Substitutions in a nanobody against a bacterial DNA repair methyltransferase

The target was methylated-DNA--[protein]-cysteine S-methyltransferase from a Magnetococcales bacterium: MPEKAEHTVSCISIFATPLGNLWAGFSDRALVTLSFKPSPPSSVSTKSSHPLEQPLRLWLEDYFFKRFHPPTLPLAPCGTPFQHRVWSEVAKINAGNHQTYGQLATQLGTAPRAVGQAMAANPVLLLIPCHRIIATNHKIGGYSGGEGTNTKRWLLHWEGAELP

The starting binder was this nanobody: QVQLQESGGGSVQAGGSLTLSCAASGYDFRLQVMGWFRQAPGKENEGVAAITGIGSSTTYADSVKGRFTISRDNAKDTVYLRMNSLKPEDTAIYYCASARIGTLSTEEYDYWGQGTQVTVSS

Predicted complex (target, then binder):
Amino acid sequence: MPEKAEHTVSCISIFATPLGNLWAGFSDRALVTLSFKPSPPSSVSTKSSHPLEQPLRLWLEDYFFKRFHPPTLPLAPCGTPFQHRVWSEVAKINAGNHQTYGQLATQLGTAPRAVGQAMAANPVLLLIPCHRIIATNHKIGGYSGGEGTNTKRWLLHWEGAELP
Amino acid sequence: QVQLQESGGGSVQAGGSLTLSCAASGYDFRLQVMGWFRQAPGKENEGVAAITGIGSSTTYADSVKGRFTISRDNAKDTVYLRMNSLKPEDTAIYYCASARIGTLSTEEYDYWGQGTQVTVSS
């Protein structure tokens, strides 16, 4: 059988947060998806507890009490090798900081549009902090979670980021 | 000091309606997930409904889905539970609760009200 257990969602949990409900999709050993949009219909159970529910809950509690730190649980986002390179660089940006699409594109030897597409494909919101990548000229840029740019602006303000 | 105060309980015939209110004070209400829980005689406390803060997304227990509606008024720091099509099985003490991150599990809520009795007669 092909190896797919790392990225196969077997359990879905819902977390009510100040910004709305977050749907978390877990494989046996990792967080695969985290989104403000409901998970697609699936044969997986939403009633099952998962060992990573508690670490994720604690991380979310810390985040929404302004106790910022890196993820405390394994992540297994599904994506292309390029998307993984983008997400890995984004993960280095701490709360309160940001970079532009152009800065990140230069670091990765690519174009800002390609970086933007990788941000739109981010399957694990918040823990892969794509909201910390902004446009130039005092603009926030797009965001694929929650209420779009309103959610992104809120997250940056919450983190204490100095915005243009 | 955080305080949650329920009101609106009472007795009603099966098929009837009630609306519970919970007034909150002592914290930034808009950042709180608010929940309603209930405890029937001799039973464990169970989650009924939850509503998120700014986003106002809702979650319901299967037993009340389609009959109960949770809502909030952030200008009045108040959360509501509108209960329609009431059944004798809905008889319980109803509690308002709040947390920063919540589900329908009692263990995740930090602050609790005193409760208000709802009695549904057949």

Residues are numbered sequentially along each chain, and every substitution is in the binder. The structures and outcomes all come from computation, and none was measured in an experiment.

The site joined a strand-and-loop stretch of the target, I14 to N21, with helical surfaces carrying R57, L60, E61, F64, F65, W154 and W158. The binder's CDR1 lay against both tryptophans and target A16 and T17. CDR2 followed the target from A16 to N21, while CDR3 spanned the strand and the helix bearing R57. The starting design served as the current lead until a variant beat it.

Trial 1 made R100G in CDR3, and predicted affinity fell sharply. The arginine had rested on target P18, F64 and F65 and hydrogen-bonded to the F64 backbone. The variant had no reliable pose, plausibly because glycine has no side chain to cover those rings.

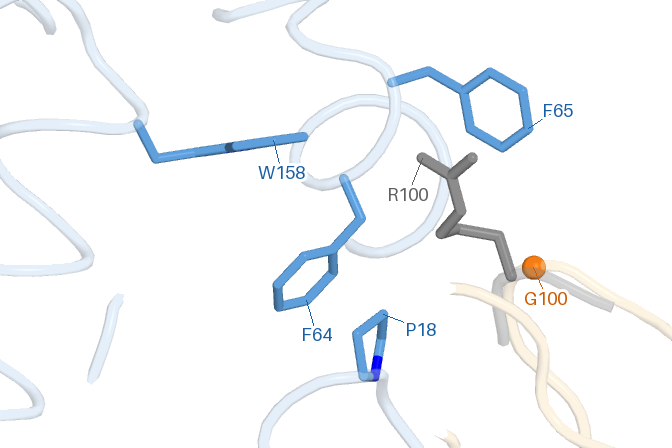
R100G beside target P18, F64 and F65, with the old side chain in gray, the new residue in orange and the target in blue. Each close-up shows one of several predicted models, with close polar atoms joined by dashes; the discussion ignores those that don't recur across predictions.

Trial 2 combined L31R+E108R, with a strongly negative predicted effect. L31 in CDR1 had touched target W154 and W158, and E108 in CDR3 had formed a salt bridge with target R57. The new contacts were uncertain. Charge against the tryptophans or repulsion from R57 could have hurt, but the pair did not separate the two.

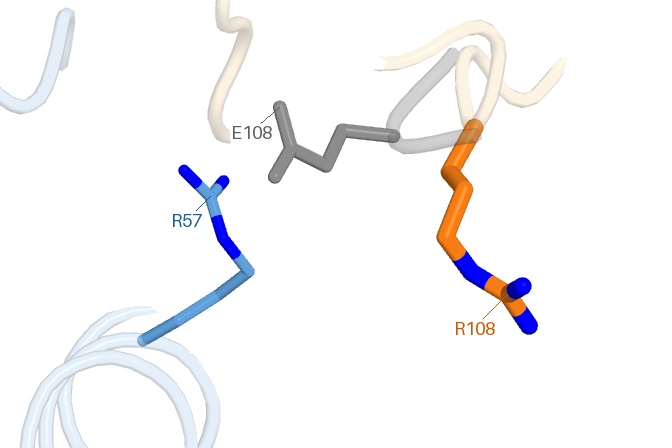
E108R near target R57, with the variant laid onto the earlier pose.

In trial 3, S57V in CDR2 came out far behind in the prediction. The serine had sat against target N21, and the valine variant could not be placed with confidence. A branched, nonpolar side chain may have been too bulky beside that polar residue.

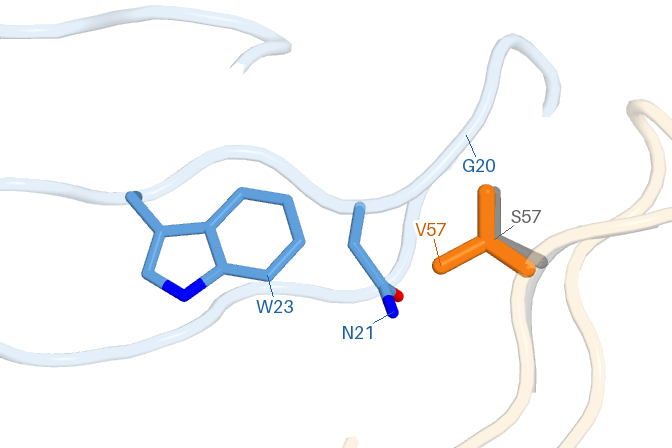
S57V overlaid on the earlier pose, with target G20, N21 and W23.

Trial 4 introduced G53A in CDR2, and predicted binding was greatly reduced. The glycine had only grazed target T17 and P18, so its contacts did not explain the loss, and the variant gave no dependable structure. The loop may have needed glycine's backbone freedom or lacked room for a methyl group.

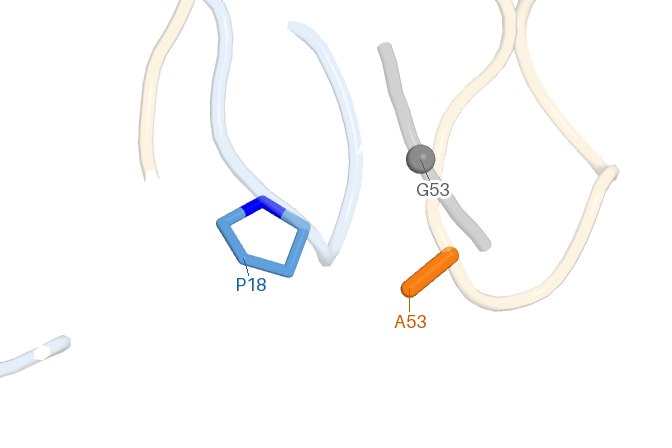
G53A next to target P18.

Trial 5, S57Y, was predicted to impair binding. A large aromatic ring replaced the serine beside target N21, leaving the pose unresolved. Tyrosine retains a hydroxyl, so that group alone was apparently not enough. Together with valine, it suggested a preference for a small side chain.

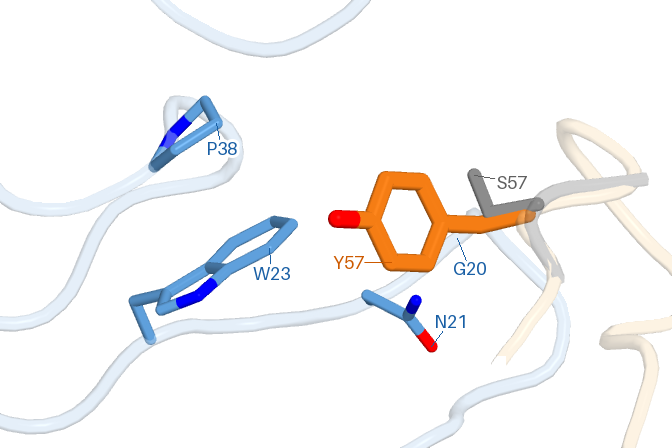
S57Y superimposed on the earlier pose, among target G20, N21, W23 and P38.

With L31F in trial 6, predicted affinity fell steeply. Leucine had leaned on target W154 and W158, and although phenylalanine often pairs well with tryptophan, no trustworthy arrangement emerged. Shape probably mattered here as well as hydrophobicity.

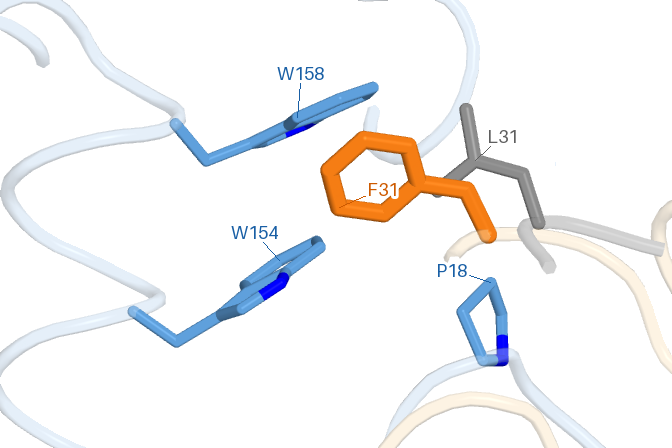
L31F beside target P18, W154 and W158.

Trial 7 paired L31V+T59Q, and the predicted effect was negative. Valine shortened the side chain that had reached the target's tryptophans, while glutamine lengthened the CDR2 residue that had hydrogen-bonded to target N21. Either contact could have suffered, but the pose was uncertain and neither substitution was tried alone.

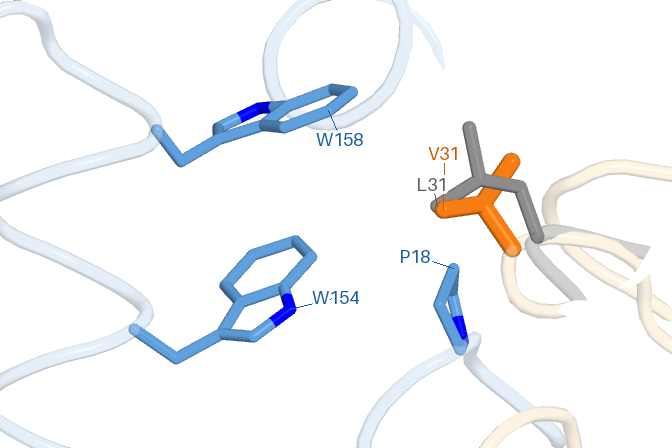
L31V with target P18, W154 and W158.

Trial 8 placed G102Y in CDR3 and was predicted to impair binding severely. The glycine had made a backbone-to-backbone hydrogen bond with target A16. That bond brings the chains close together, probably too close for a tyrosine ring, and the variant found no convincing fit.

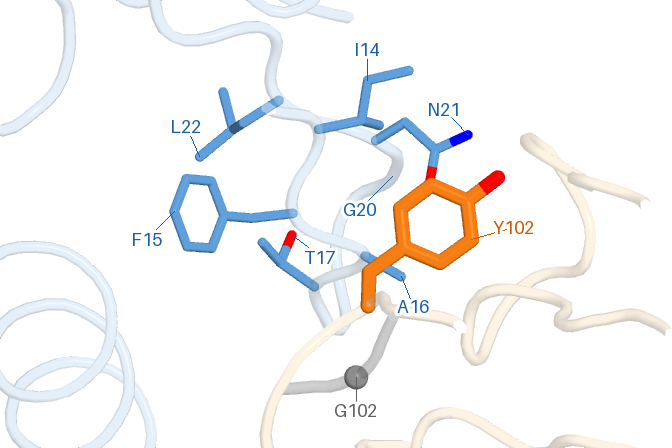
G102Y laid onto the earlier pose, near target F15, A16, T17 and N21.

Trial 9 made G55E in CDR2, and predicted affinity rose. Where glycine had just brushed target P18 and L19, glutamate lay against L19, G20 and E147. It brought a negative charge close to the target's acidic E147, so the added packing presumably outweighed some repulsion. This variant became the current lead.

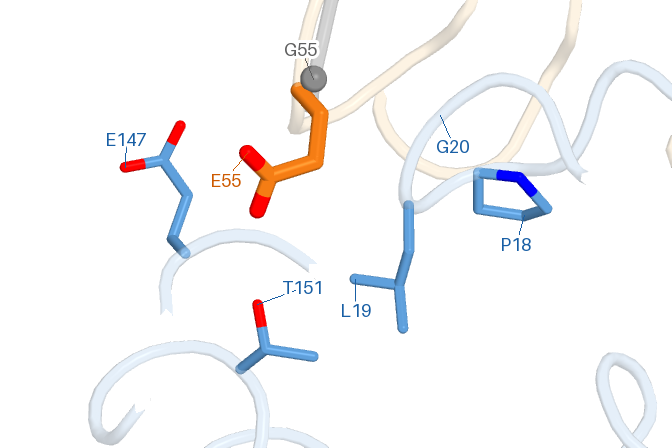
G55E among target P18, L19, G20 and E147.

Trial 10 added T52S+I54F in CDR2, and the pair came out ahead in the prediction. T52 had contacted target A16, T17 and G20, whereas the smaller serine kept only G20. F54 preserved isoleucine's backbone hydrogen bond to target P18 and its contact with W154, and also packed against P18.

Two hydrogen bonds appeared nearby, from the binder's G53 backbone to the target's T17 backbone and from the binder's T58 backbone to target N21. The loop may have settled more snugly, though neither substitution could be credited alone. Both joined G55E in the current lead.

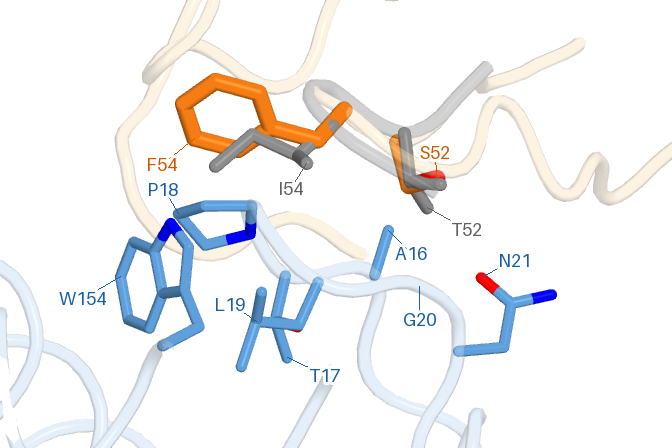
T52S+I54F with target A16 through N21 and W154.

In trial 11, E108S was predicted to improve binding. Glutamate's salt bridge with target R57 disappeared, and serine made only glancing contact with target R57 and E61. These contacts did not readily explain the gain, although removing a negative charge near E61 might have helped. The substitution was carried forward into the current lead.

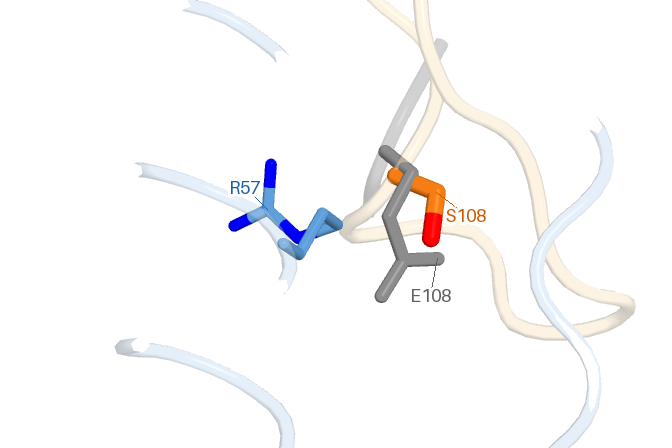
E108S beside target R57.

Trial 12 tried S57Y on this updated lead, and predicted binding was much reduced. By then the serine touched target G20 as well as N21. Tyrosine again left the pose in doubt, suggesting that the changes in CDR2 had opened no room for a ring.

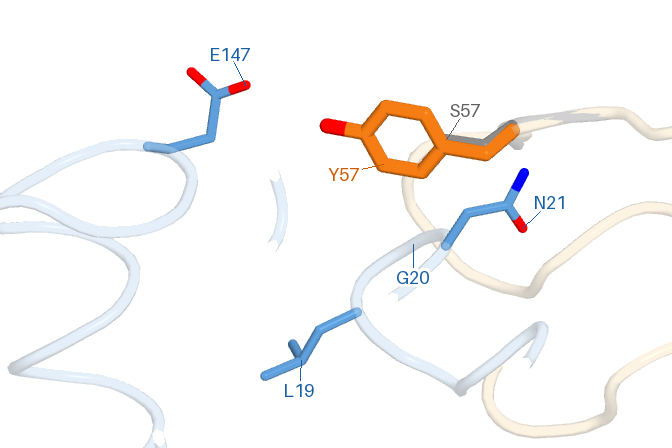
S57Y overlaid on the earlier pose, with target L19, G20, N21 and E147.

Trial 13 revisited G102Y, which came out far behind in the prediction. The current lead still had the backbone hydrogen bond between its G102 and target A16, and the variant could not be positioned reliably. The same result in two backgrounds supported the idea of a tight space.

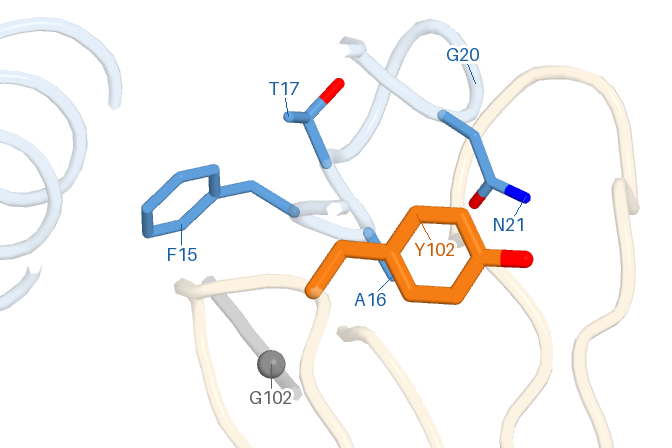
G102Y superimposed on the earlier pose, beside target F15, A16, T17, G20 and N21.

Trial 14 introduced F54P, and predicted affinity fell a long way. Phenylalanine had packed against target P18 and W154 while its backbone bonded to that of P18. No credible pose remained. Proline lacks both the aromatic ring and a backbone NH, and it restricts loop shape, so it may have disrupted packing and hydrogen bonding together.

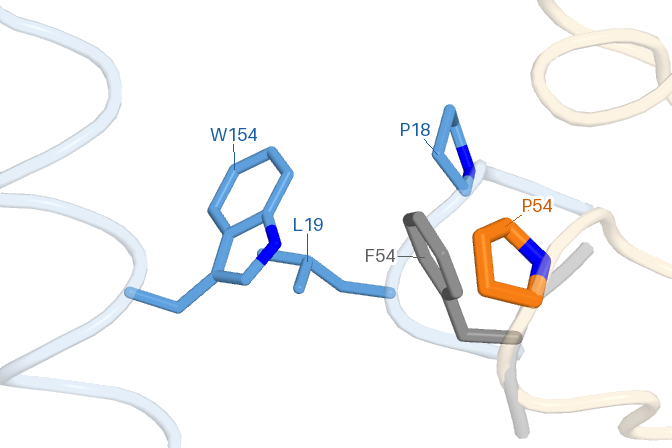
F54P near target P18, L19 and W154.

Trial 15 combined L31I+F54I, and predicted binding was reduced. Binder position 31 traded its contact with target W158 for one with P18. Restoring isoleucine at 54 kept the backbone bond and the contact with target W154 but gave up packing on P18. Either loss could have accounted for the decline, and the current lead stood.

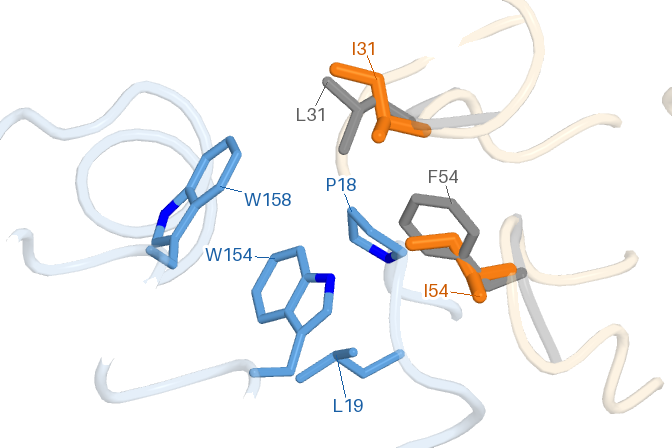
L31I+F54I with target P18, L19, W154 and W158.

The best design overall was the one from trial 11, carrying T52S+I54F+G55E+E108S. It had a confidently modelled interface and came out far ahead of the start in the prediction.

Its sequence was: QVQLQESGGGSVQAGGSLTLSCAASGYDFRLQVMGWFRQAPGKENEGVAAISGFESSTTYADSVKGRFTISRDNAKDTVYLRMNSLKPEDTAIYYCASARIGTLSTESYDYWGQGTQVTVSS

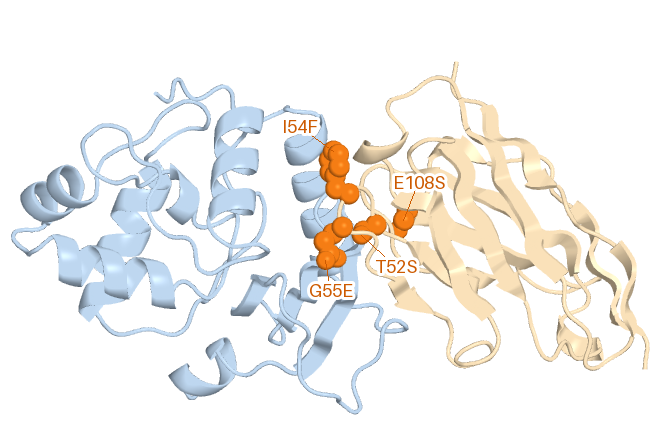
The whole final complex, with the target in pale blue, the binder in pale orange and the side chains that differ from the start as orange spheres.

Against this target, the predictions favored a binder whose backbone closely followed the stretch from A16 to N21. Binder G102, G53 and F54 bonded to the backbones of target A16, T17 and P18, respectively, while binder T58 and T59 bonded to target N21. Small residues suited this close approach: glycine at 53 and 102, and serine at 57. Position 55 was different, with room for a glutamate against target L19 and G20.

Around those bonds, the predictions favored well-fitted packing: leucine at 31 against target W158, phenylalanine at 54 against P18 and W154 (accompanied by serine at 52), and arginine at 100 across P18, F64 and F65. The binder's V33 and I101 also supplied hydrophobic contact but were never varied. At 108, serine was preferred to glutamate despite the lost salt bridge. The changes to avoid, by these predictions, were added bulk at 53, 57 or 102, proline at 54, removal of the side chain at 100, and replacement of leucine at 31, where phenylalanine gave the clearest evidence.